# Nanobody replacements at a helix and loop surface of FlgB

The site on the target, the flagellar basal body rod protein FlgB from Burkholderiaceae, posed a problem of mixed chemistry. Its helices and loops set aromatic and aliphatic side chains beside threonines, an aspartate and exposed backbone groups. A binder had to cover the greasy parts while compensating for any water it stripped from the polar ones.

The binder was a nanobody (VHH) of 124 residues. All complex structures and all effects on binding described here were computed, not measured.

Target sequence: MSIDLVSAIVSKALDGLFVRQTVTADNIANANSDGFTPARISFEDALRAAASPRHGDEPTRVSERVAGVTPTLDLAAMNRSEGVQLDQEIATASETSARYAMLTGMLDRTLQLQTLAIKGV

Starting nanobody: QVQLVESGGGLVQPGGSLRLSCVASGFTFSSPPFLLMGWFRQAPGKEREGLSLIDMDPSGVTSYSDSVKGRFTISRDNAKNTVYLQMNSLKPEDTAVYYCVAFIVDRGSTGKYWGQGTQVTVSS

Predicted complex (target, then binder):
Amino acid sequence: MSIDLVSAIVSKALDGLFVRQTVTADNIANANSDGFTPARISFEDALRAAASPRHGDEPTRVSERVAGVTPTLDLAAMNRSEGVQLDQEIATASETSARYAMLTGMLDRTLQLQTLAIKGV
Amino acid sequence: QVQLVESGGGLVQPGGSLRLSCVASGFTFSSPPFLLMGWFRQAPGKEREGLSLIDMDPSGVTSYSDSVKGRFTISRDNAKNTVYLQMNSLKPEDTAVYYCVAFIVDRGSTGKYWGQGTQVTVSS
């Protein structure tokens, strides 16, 4: 897997995690609102599918497919919801923050490696 | 400053059709980095139910709940800053207040935004 593809996958994952954190914060803020339906963000399965090798793939096709991934709402999960489960939302927020920090570090390390390779040091 | 205004509700007989419109203001469909729009409904005595979503990026990917799949169609007109819900084969169970929703992640306007709702009544 090329450094460019890894950077693309990590960048899209960070976009998804940012949206999830925003939506989770909104759920927490509305925990006591009558009739509120908490939102659920989905993107990991689509990103995994986009990043998976396919028959006849060229490297640029995989990167283009990954670049097309965007987060969406899990409508079925939202409709099954019985309102805001605050402990679950707080756990999601904590996990999302930890994953974001980890992936930010991975992206920064990848960019540092690219910079060293370009300079030929 | 984000506003969503629904229209097109009313009284219709079972088996009939209606088209709902949601006019958005305070943003254009292309400007937020992340924008989903869609439709929810709330029947008397029930919780709000998500019906359909559309990704407002160029892919235009749509999704539907099982309760409306095959009968309802979400669409958009970017030039009019409007999202539509075409409702066919309406049933008495579809009687509800229908809400337009926008899920926006953007600098200064991040959030979930609702319209005031439009009443749809399916009765003979």

Residues were numbered sequentially along each chain, without an antibody numbering scheme. Each mutant carried one replacement in the binder and was compared with the baseline, meaning the best design up to that point.

## CDR3 against the target helix and neighbouring loop

Once K112V was made, the predicted interaction with the target was undermined. In the starting design, binder K112 formed a salt bridge with target D26, lay against target F36 and hydrogen bonded to the backbone of target T37. The mutant could not be placed reliably on the target, so its contacts were unknown. A short, branched side chain with no polar group probably could not stand in for the lysine, which was retained.

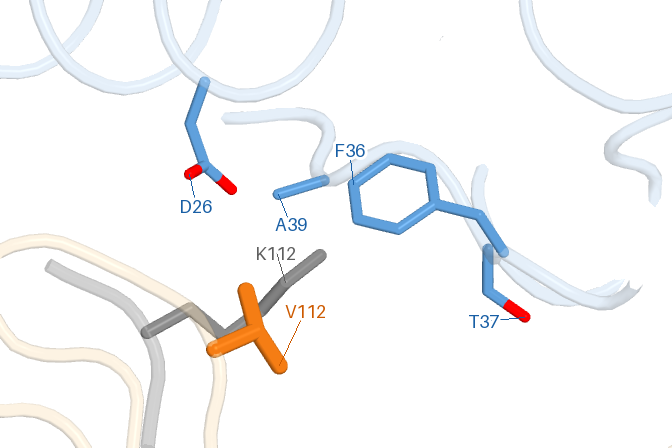
Binder replacement K112V beside target D26, F36, T37 and A39, with the old side chain in gray, the new one in orange and target residues in blue. The close-ups each come from a single predicted structure, whose polar contacts are dashed; the description keeps to bonds found in a majority of the models.

In simulations of the complex, the V105D mutant was predicted to bind less favorably than the baseline. Binder V105 had rested on F18, V19 and T22, a largely nonpolar face of a target helix, and with aspartate no trustworthy arrangement of the complex emerged. Burying a carboxylate there would likely cost its hydration and offer little in return.

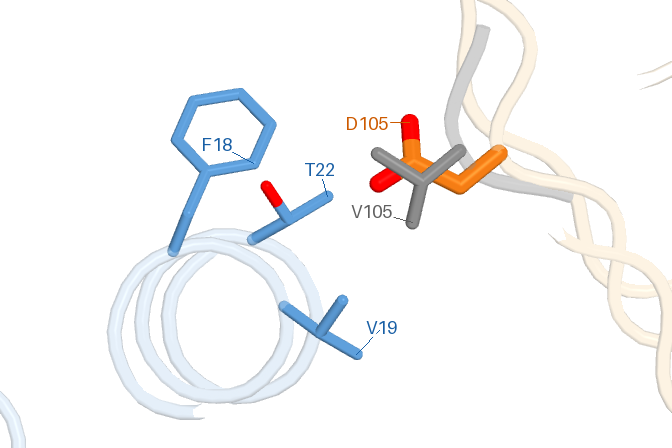
Binder replacement V105D beside target F18, V19 and T22.

Relative to the baseline, V105R made the nanobody a poorer predicted binder. The valine's packing against the same helix again gave way to an uncertain binding geometry. Since both charges had done badly, the patch appeared to prefer a compact, uncharged partner, although arginine's bulk may also have mattered. The starting design remained the baseline.

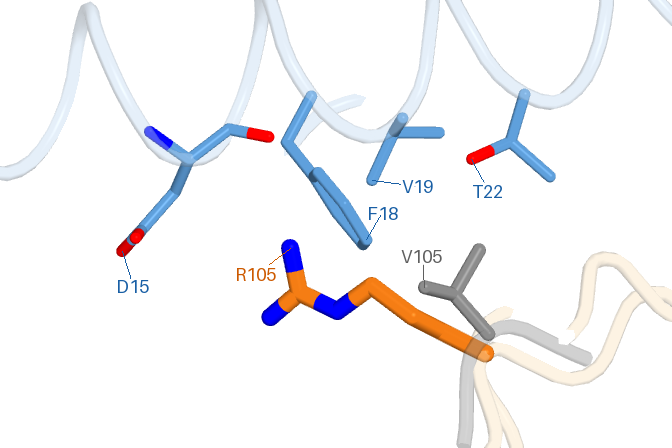
The V105R mutant laid onto the earlier design's pose, with target D15, F18, V19 and T22.

## CDR1 and CDR2 along the target's 68–73 stretch

Under L36S, interaction with the target was predicted to be favored. Binder L36 in CDR1 had touched target T72 and L73, whereas serine touched only L73. Elsewhere, however, binder F34 gained packing against target I41 and L73, and binder V61 reached target T72. The smaller side chain may have let its neighbours settle closer to the target. L36S was carried forward into the baseline.

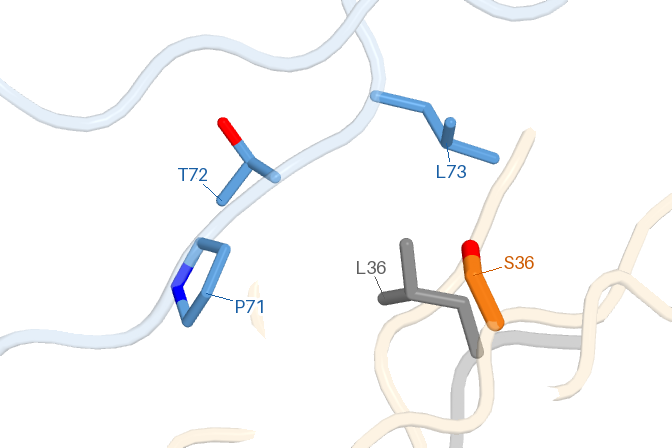
Binder replacement L36S beside target P71, T72 and L73.

Upon S59R, the modelled complex formed about as readily as before. Binder S59 in CDR2 had only grazed target T70, while arginine lay against target G68 and hydrogen bonded to its backbone. At the same time, binder F34 lost contact with target V19, and binder V61 with target T72. These gains and losses plausibly cancelled, and serine was kept.

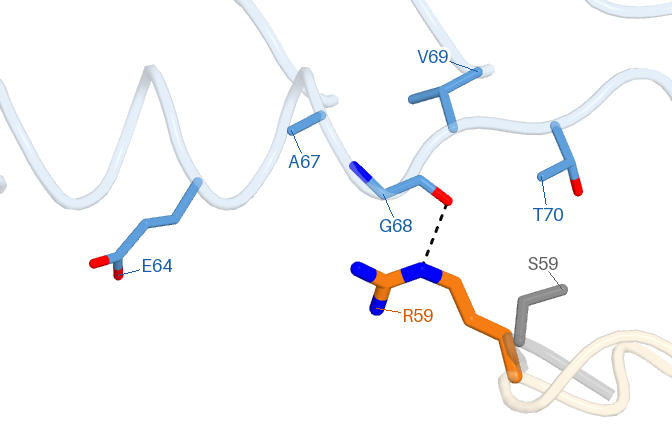
Binder replacement S59R beside target E64, A67, G68, V69 and T70.

## CDR3 near target D26

With G111R in place, the computed interaction with the target was weakened. Neither the glycine nor the arginine held a steady contact with the target, so the added positive charge found no lasting partner in nearby target D26. Binder V61 also came away from target T72. An indirect effect on the shape of CDR3 was possible, but the contacts did not establish a cause. The replacement was dropped.

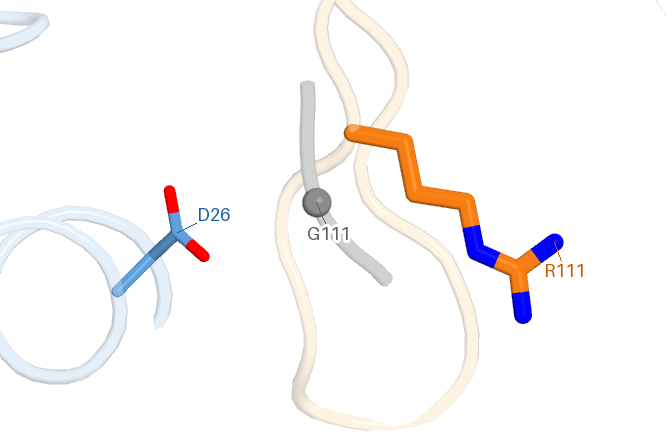
Binder replacement G111R beside target D26.

## Packing around target L73

In simulations, the S36V mutant was predicted to bind about as favorably as the baseline. Valine met target L73 just as serine had, although the contact between binder V61 and target T72 was lost. The serine hydroxyl therefore seemed dispensable, and the earlier advantage over leucine was more likely a matter of size than of polarity. The baseline kept S36.

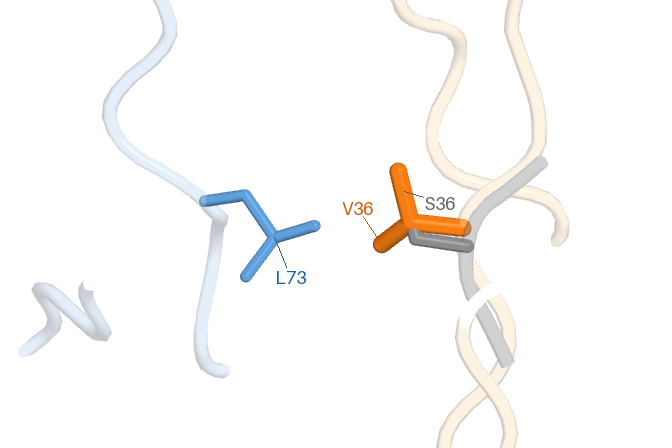
Binder replacement S36V beside target L73.

Compared with the baseline, L53F gave a roughly equivalent predicted binder. Both leucine and phenylalanine at this CDR2 position sat against target L73 and L75, and in the mutant binder P33 also met target F18. The two target leucines apparently accepted an aliphatic or an aromatic partner, with no clear reward for the larger one. Binder L53 stayed.

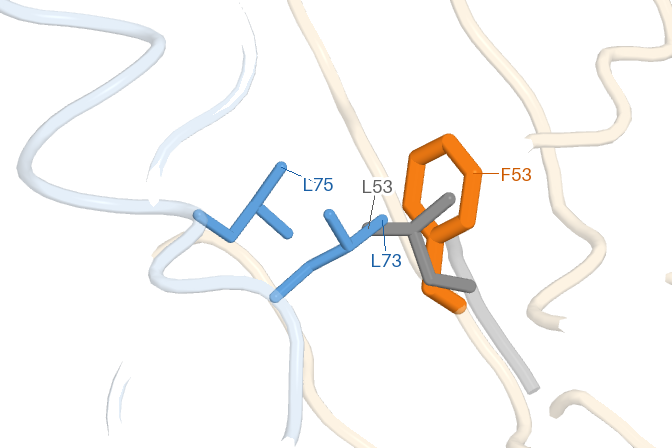
Binder replacement L53F beside target L73 and L75.

## CDR3 between target F36 and M78

Under K112M, the predicted interaction was essentially unaffected. In this baseline, binder K112 leaned on target F36 and bonded to the backbone of target T37, without the salt bridge seen at the start. Methionine packed against target M78 instead. Binder F103 exchanged target M78 for V23, while binder F34 and V61 lost target I41 and T72, respectively. The flexible methionine seemed to compensate by finding other nonpolar packing, but it was not carried forward.

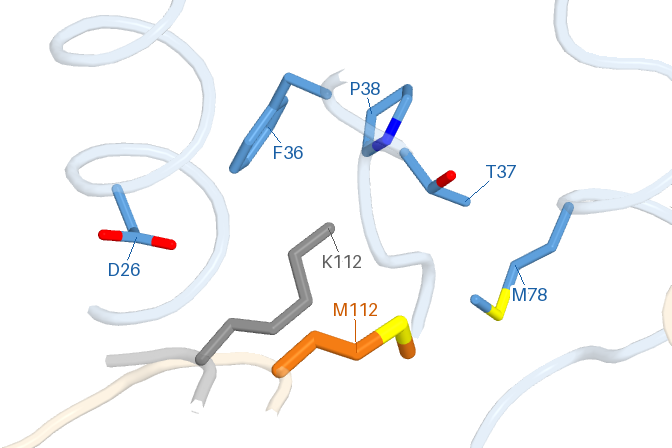
Binder replacement K112M beside target D26, F36, T37, P38 and M78.

## CDR2 against target T70, P71 and T72

After V61Q, the modelled complex formed about as readily as that of the baseline. Binder V61 had packed against target T72, which glutamine merely brushed. Loosening this contact cost little, suggesting that it was peripheral and that its loss alone was unlikely to explain the G111R result. Valine was retained.

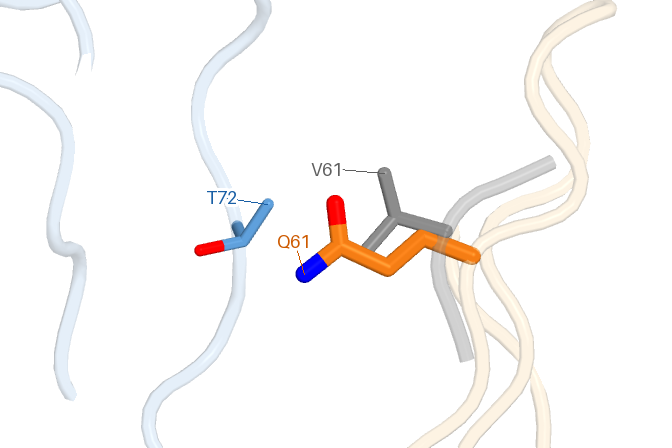
Binder replacement V61Q beside target T72.

Once D55N was made, the predicted interaction with the target was strengthened. Binder D55 had made only glancing contact with target T70, P71 and T72, whereas asparagine hydrogen bonded to the backbone of P71. The two side chains are nearly the same size, but an amide can donate a hydrogen bond to a backbone carbonyl and a charged carboxylate cannot. That difference probably accounted for the gain, which came even though binder V105 lost contact with target V19. D55N joined L36S in the baseline.

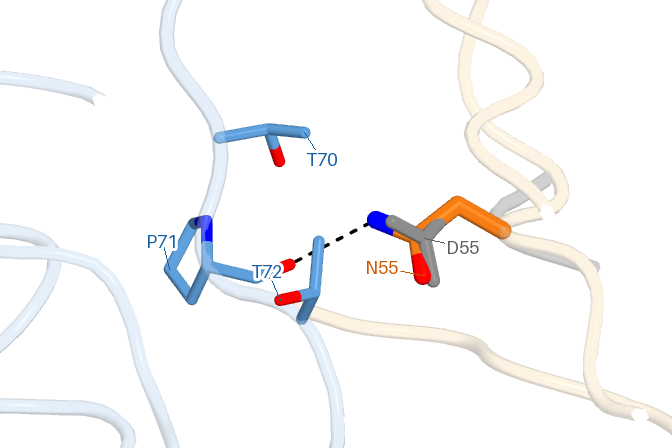
Binder replacement D55N beside target T70, P71 and T72.

## CDR3 on the target's 35–39 loop

In simulations, the K112Q mutant was predicted to bind more favorably than the baseline. Here binder K112 had formed a salt bridge with target D26, a hydrogen bond to target N27 and packing with target F36. Glutamine gave up the links to D26 and N27, lay against target F36 and T37, and bonded to the T37 backbone. Binder framework residue R48 also gained a hydrogen bond to target T37. A close polar fit to this loop appeared to be worth more than the ion pair, and K112Q was carried forward.

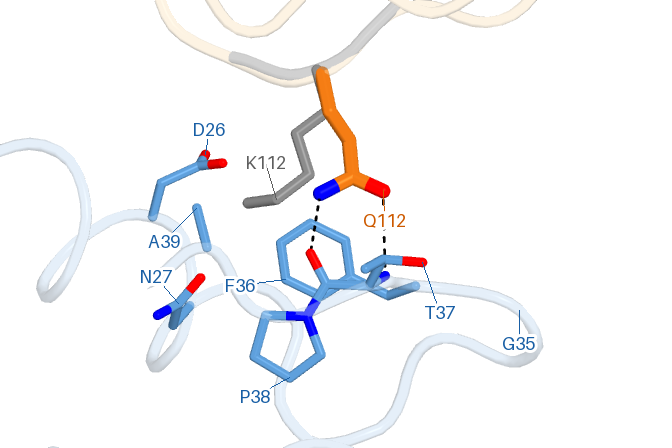
Binder replacement K112Q beside target D26, N27 and the stretch from G35 to A39.

Relative to this new baseline, Q112L made the nanobody a far poorer predicted binder. Leucine lost the glutamine's packing and backbone hydrogen bond and only skimmed target D26 and T37. Binder F40 came off target T37, and binder F103 traded target M78 for V23. Loss of polarity was probably not the whole cause, since methionine had been tolerated in an earlier baseline. Branched leucine, like valine, may have been unable either to bond to the loop or to reach alternative packing. Glutamine stayed.

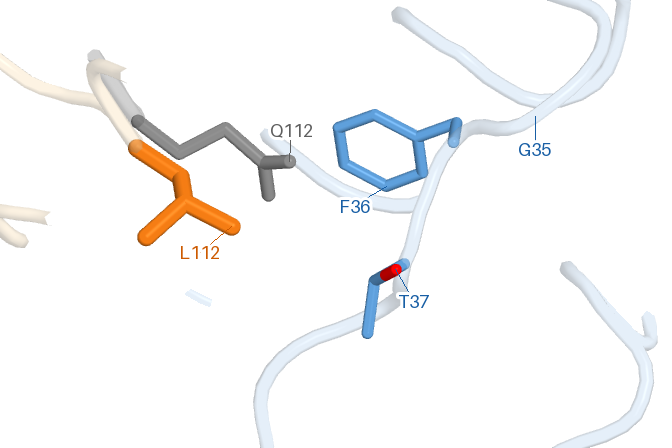
Binder replacement Q112L beside target G35, F36 and T37.

## The CDR2 edge near target G68

With S59V, interaction with the target was predicted to be largely unchanged. Binder S59 had lightly touched target G68 and T70, and valine packed against both. As with arginine, closer contact brought no clear benefit, suggesting that this position contributed little. The baseline kept serine.

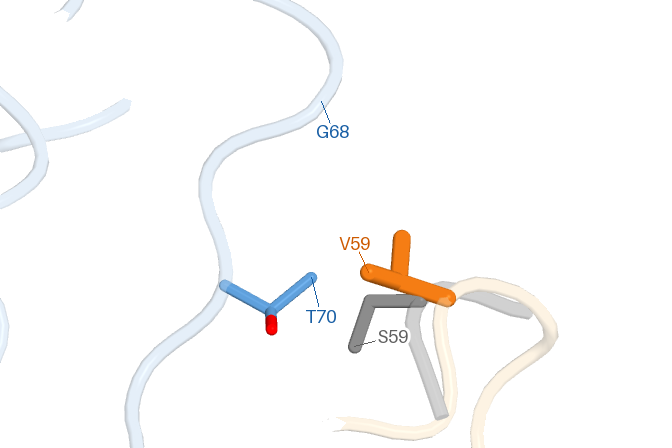
Binder replacement S59V beside target G68 and T70.

## CDR3 facing target T37 and D26

Upon Q112E, the computed complex formed about as readily as before. Glutamate reproduced the glutamine's packing on target F36 and T37 and also hydrogen bonded to the T37 backbone. Both side chains have the same reach and a terminal oxygen able to accept a hydrogen bond, features that seemed to matter more than net charge. Binder Q112 was retained.

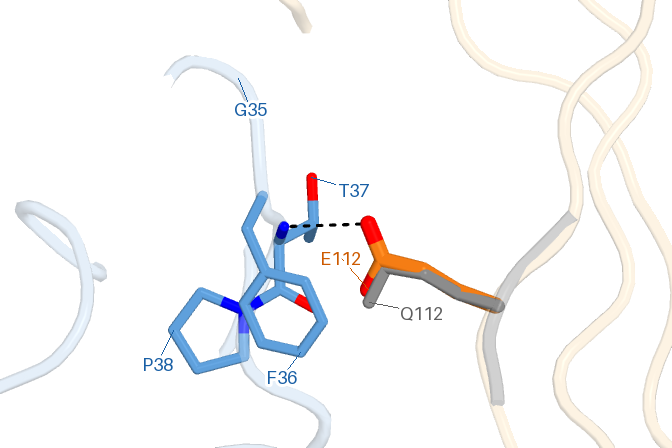
Binder replacement Q112E beside target G35, F36, T37 and P38.

Once G111E was introduced, the modelled interaction was undermined. Binder G111 had just brushed target D26, and glutamate made no persistent target contact. Binder T110 gained contact with target D26, while binder P33 lost target F18. Charge repulsion could not explain both this result and that for arginine. More plausibly, CDR3 relied on the small size or backbone freedom of glycine, which was kept.

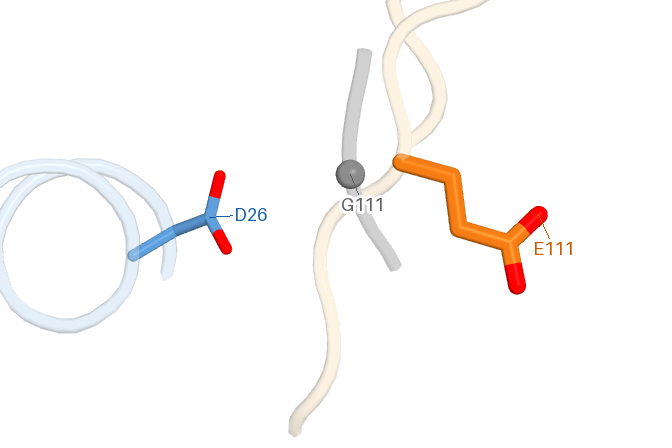
Binder replacement G111E beside target D26.

## The whole interface

The best design overall carried L36S, D55N and K112Q. It was predicted to bind far better than the starting nanobody, and its interface was modelled with confidence.

Final nanobody: QVQLVESGGGLVQPGGSLRLSCVASGFTFSSPPFLSMGWFRQAPGKEREGLSLINMDPSGVTSYSDSVKGRFTISRDNAKNTVYLQMNSLKPEDTAVYYCVAFIVDRGSTGQYWGQGTQVTVSS

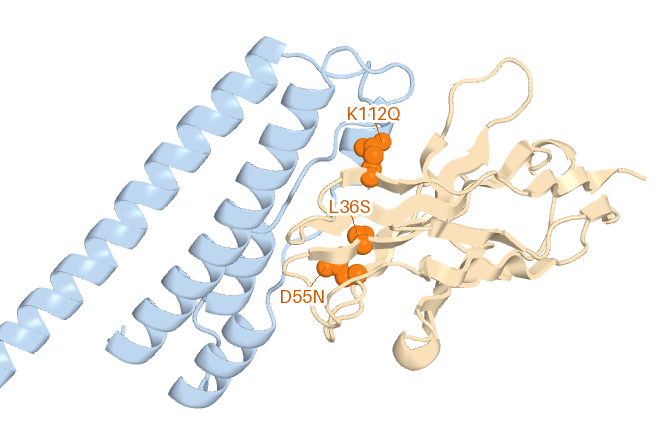
The whole final complex, with the target in pale blue, the binder in pale orange and the side chains that differ from the start as orange spheres.

The predictions favored a binder that covered the target's nonpolar residues. Binder F34 spanned target V19, I41 and P71 to L73, and binder F103 lay on target A39, L73 and M78, although neither position was varied. Around target L73, the models preferred a small side chain at binder position 36, serine or valine rather than leucine, and accepted leucine or phenylalanine at position 53. Against the target helix at T22, they preferred valine at binder position 105 to either charged residue tried.

They also favored polar side chains able to reach the target's loop backbone: asparagine at binder position 55 for target P71, and glutamine or glutamate at binder position 112 for target T37, which binder framework residues F40 and R48 also contacted. Binder positions 59 and 61 tolerated the replacements tried but offered no gain. The choices to avoid in the binder, according to the predictions, were leucine at 36, aspartate at 55, charge at 105, branched nonpolar side chains at 112, and large charged residues in place of glycine at 111.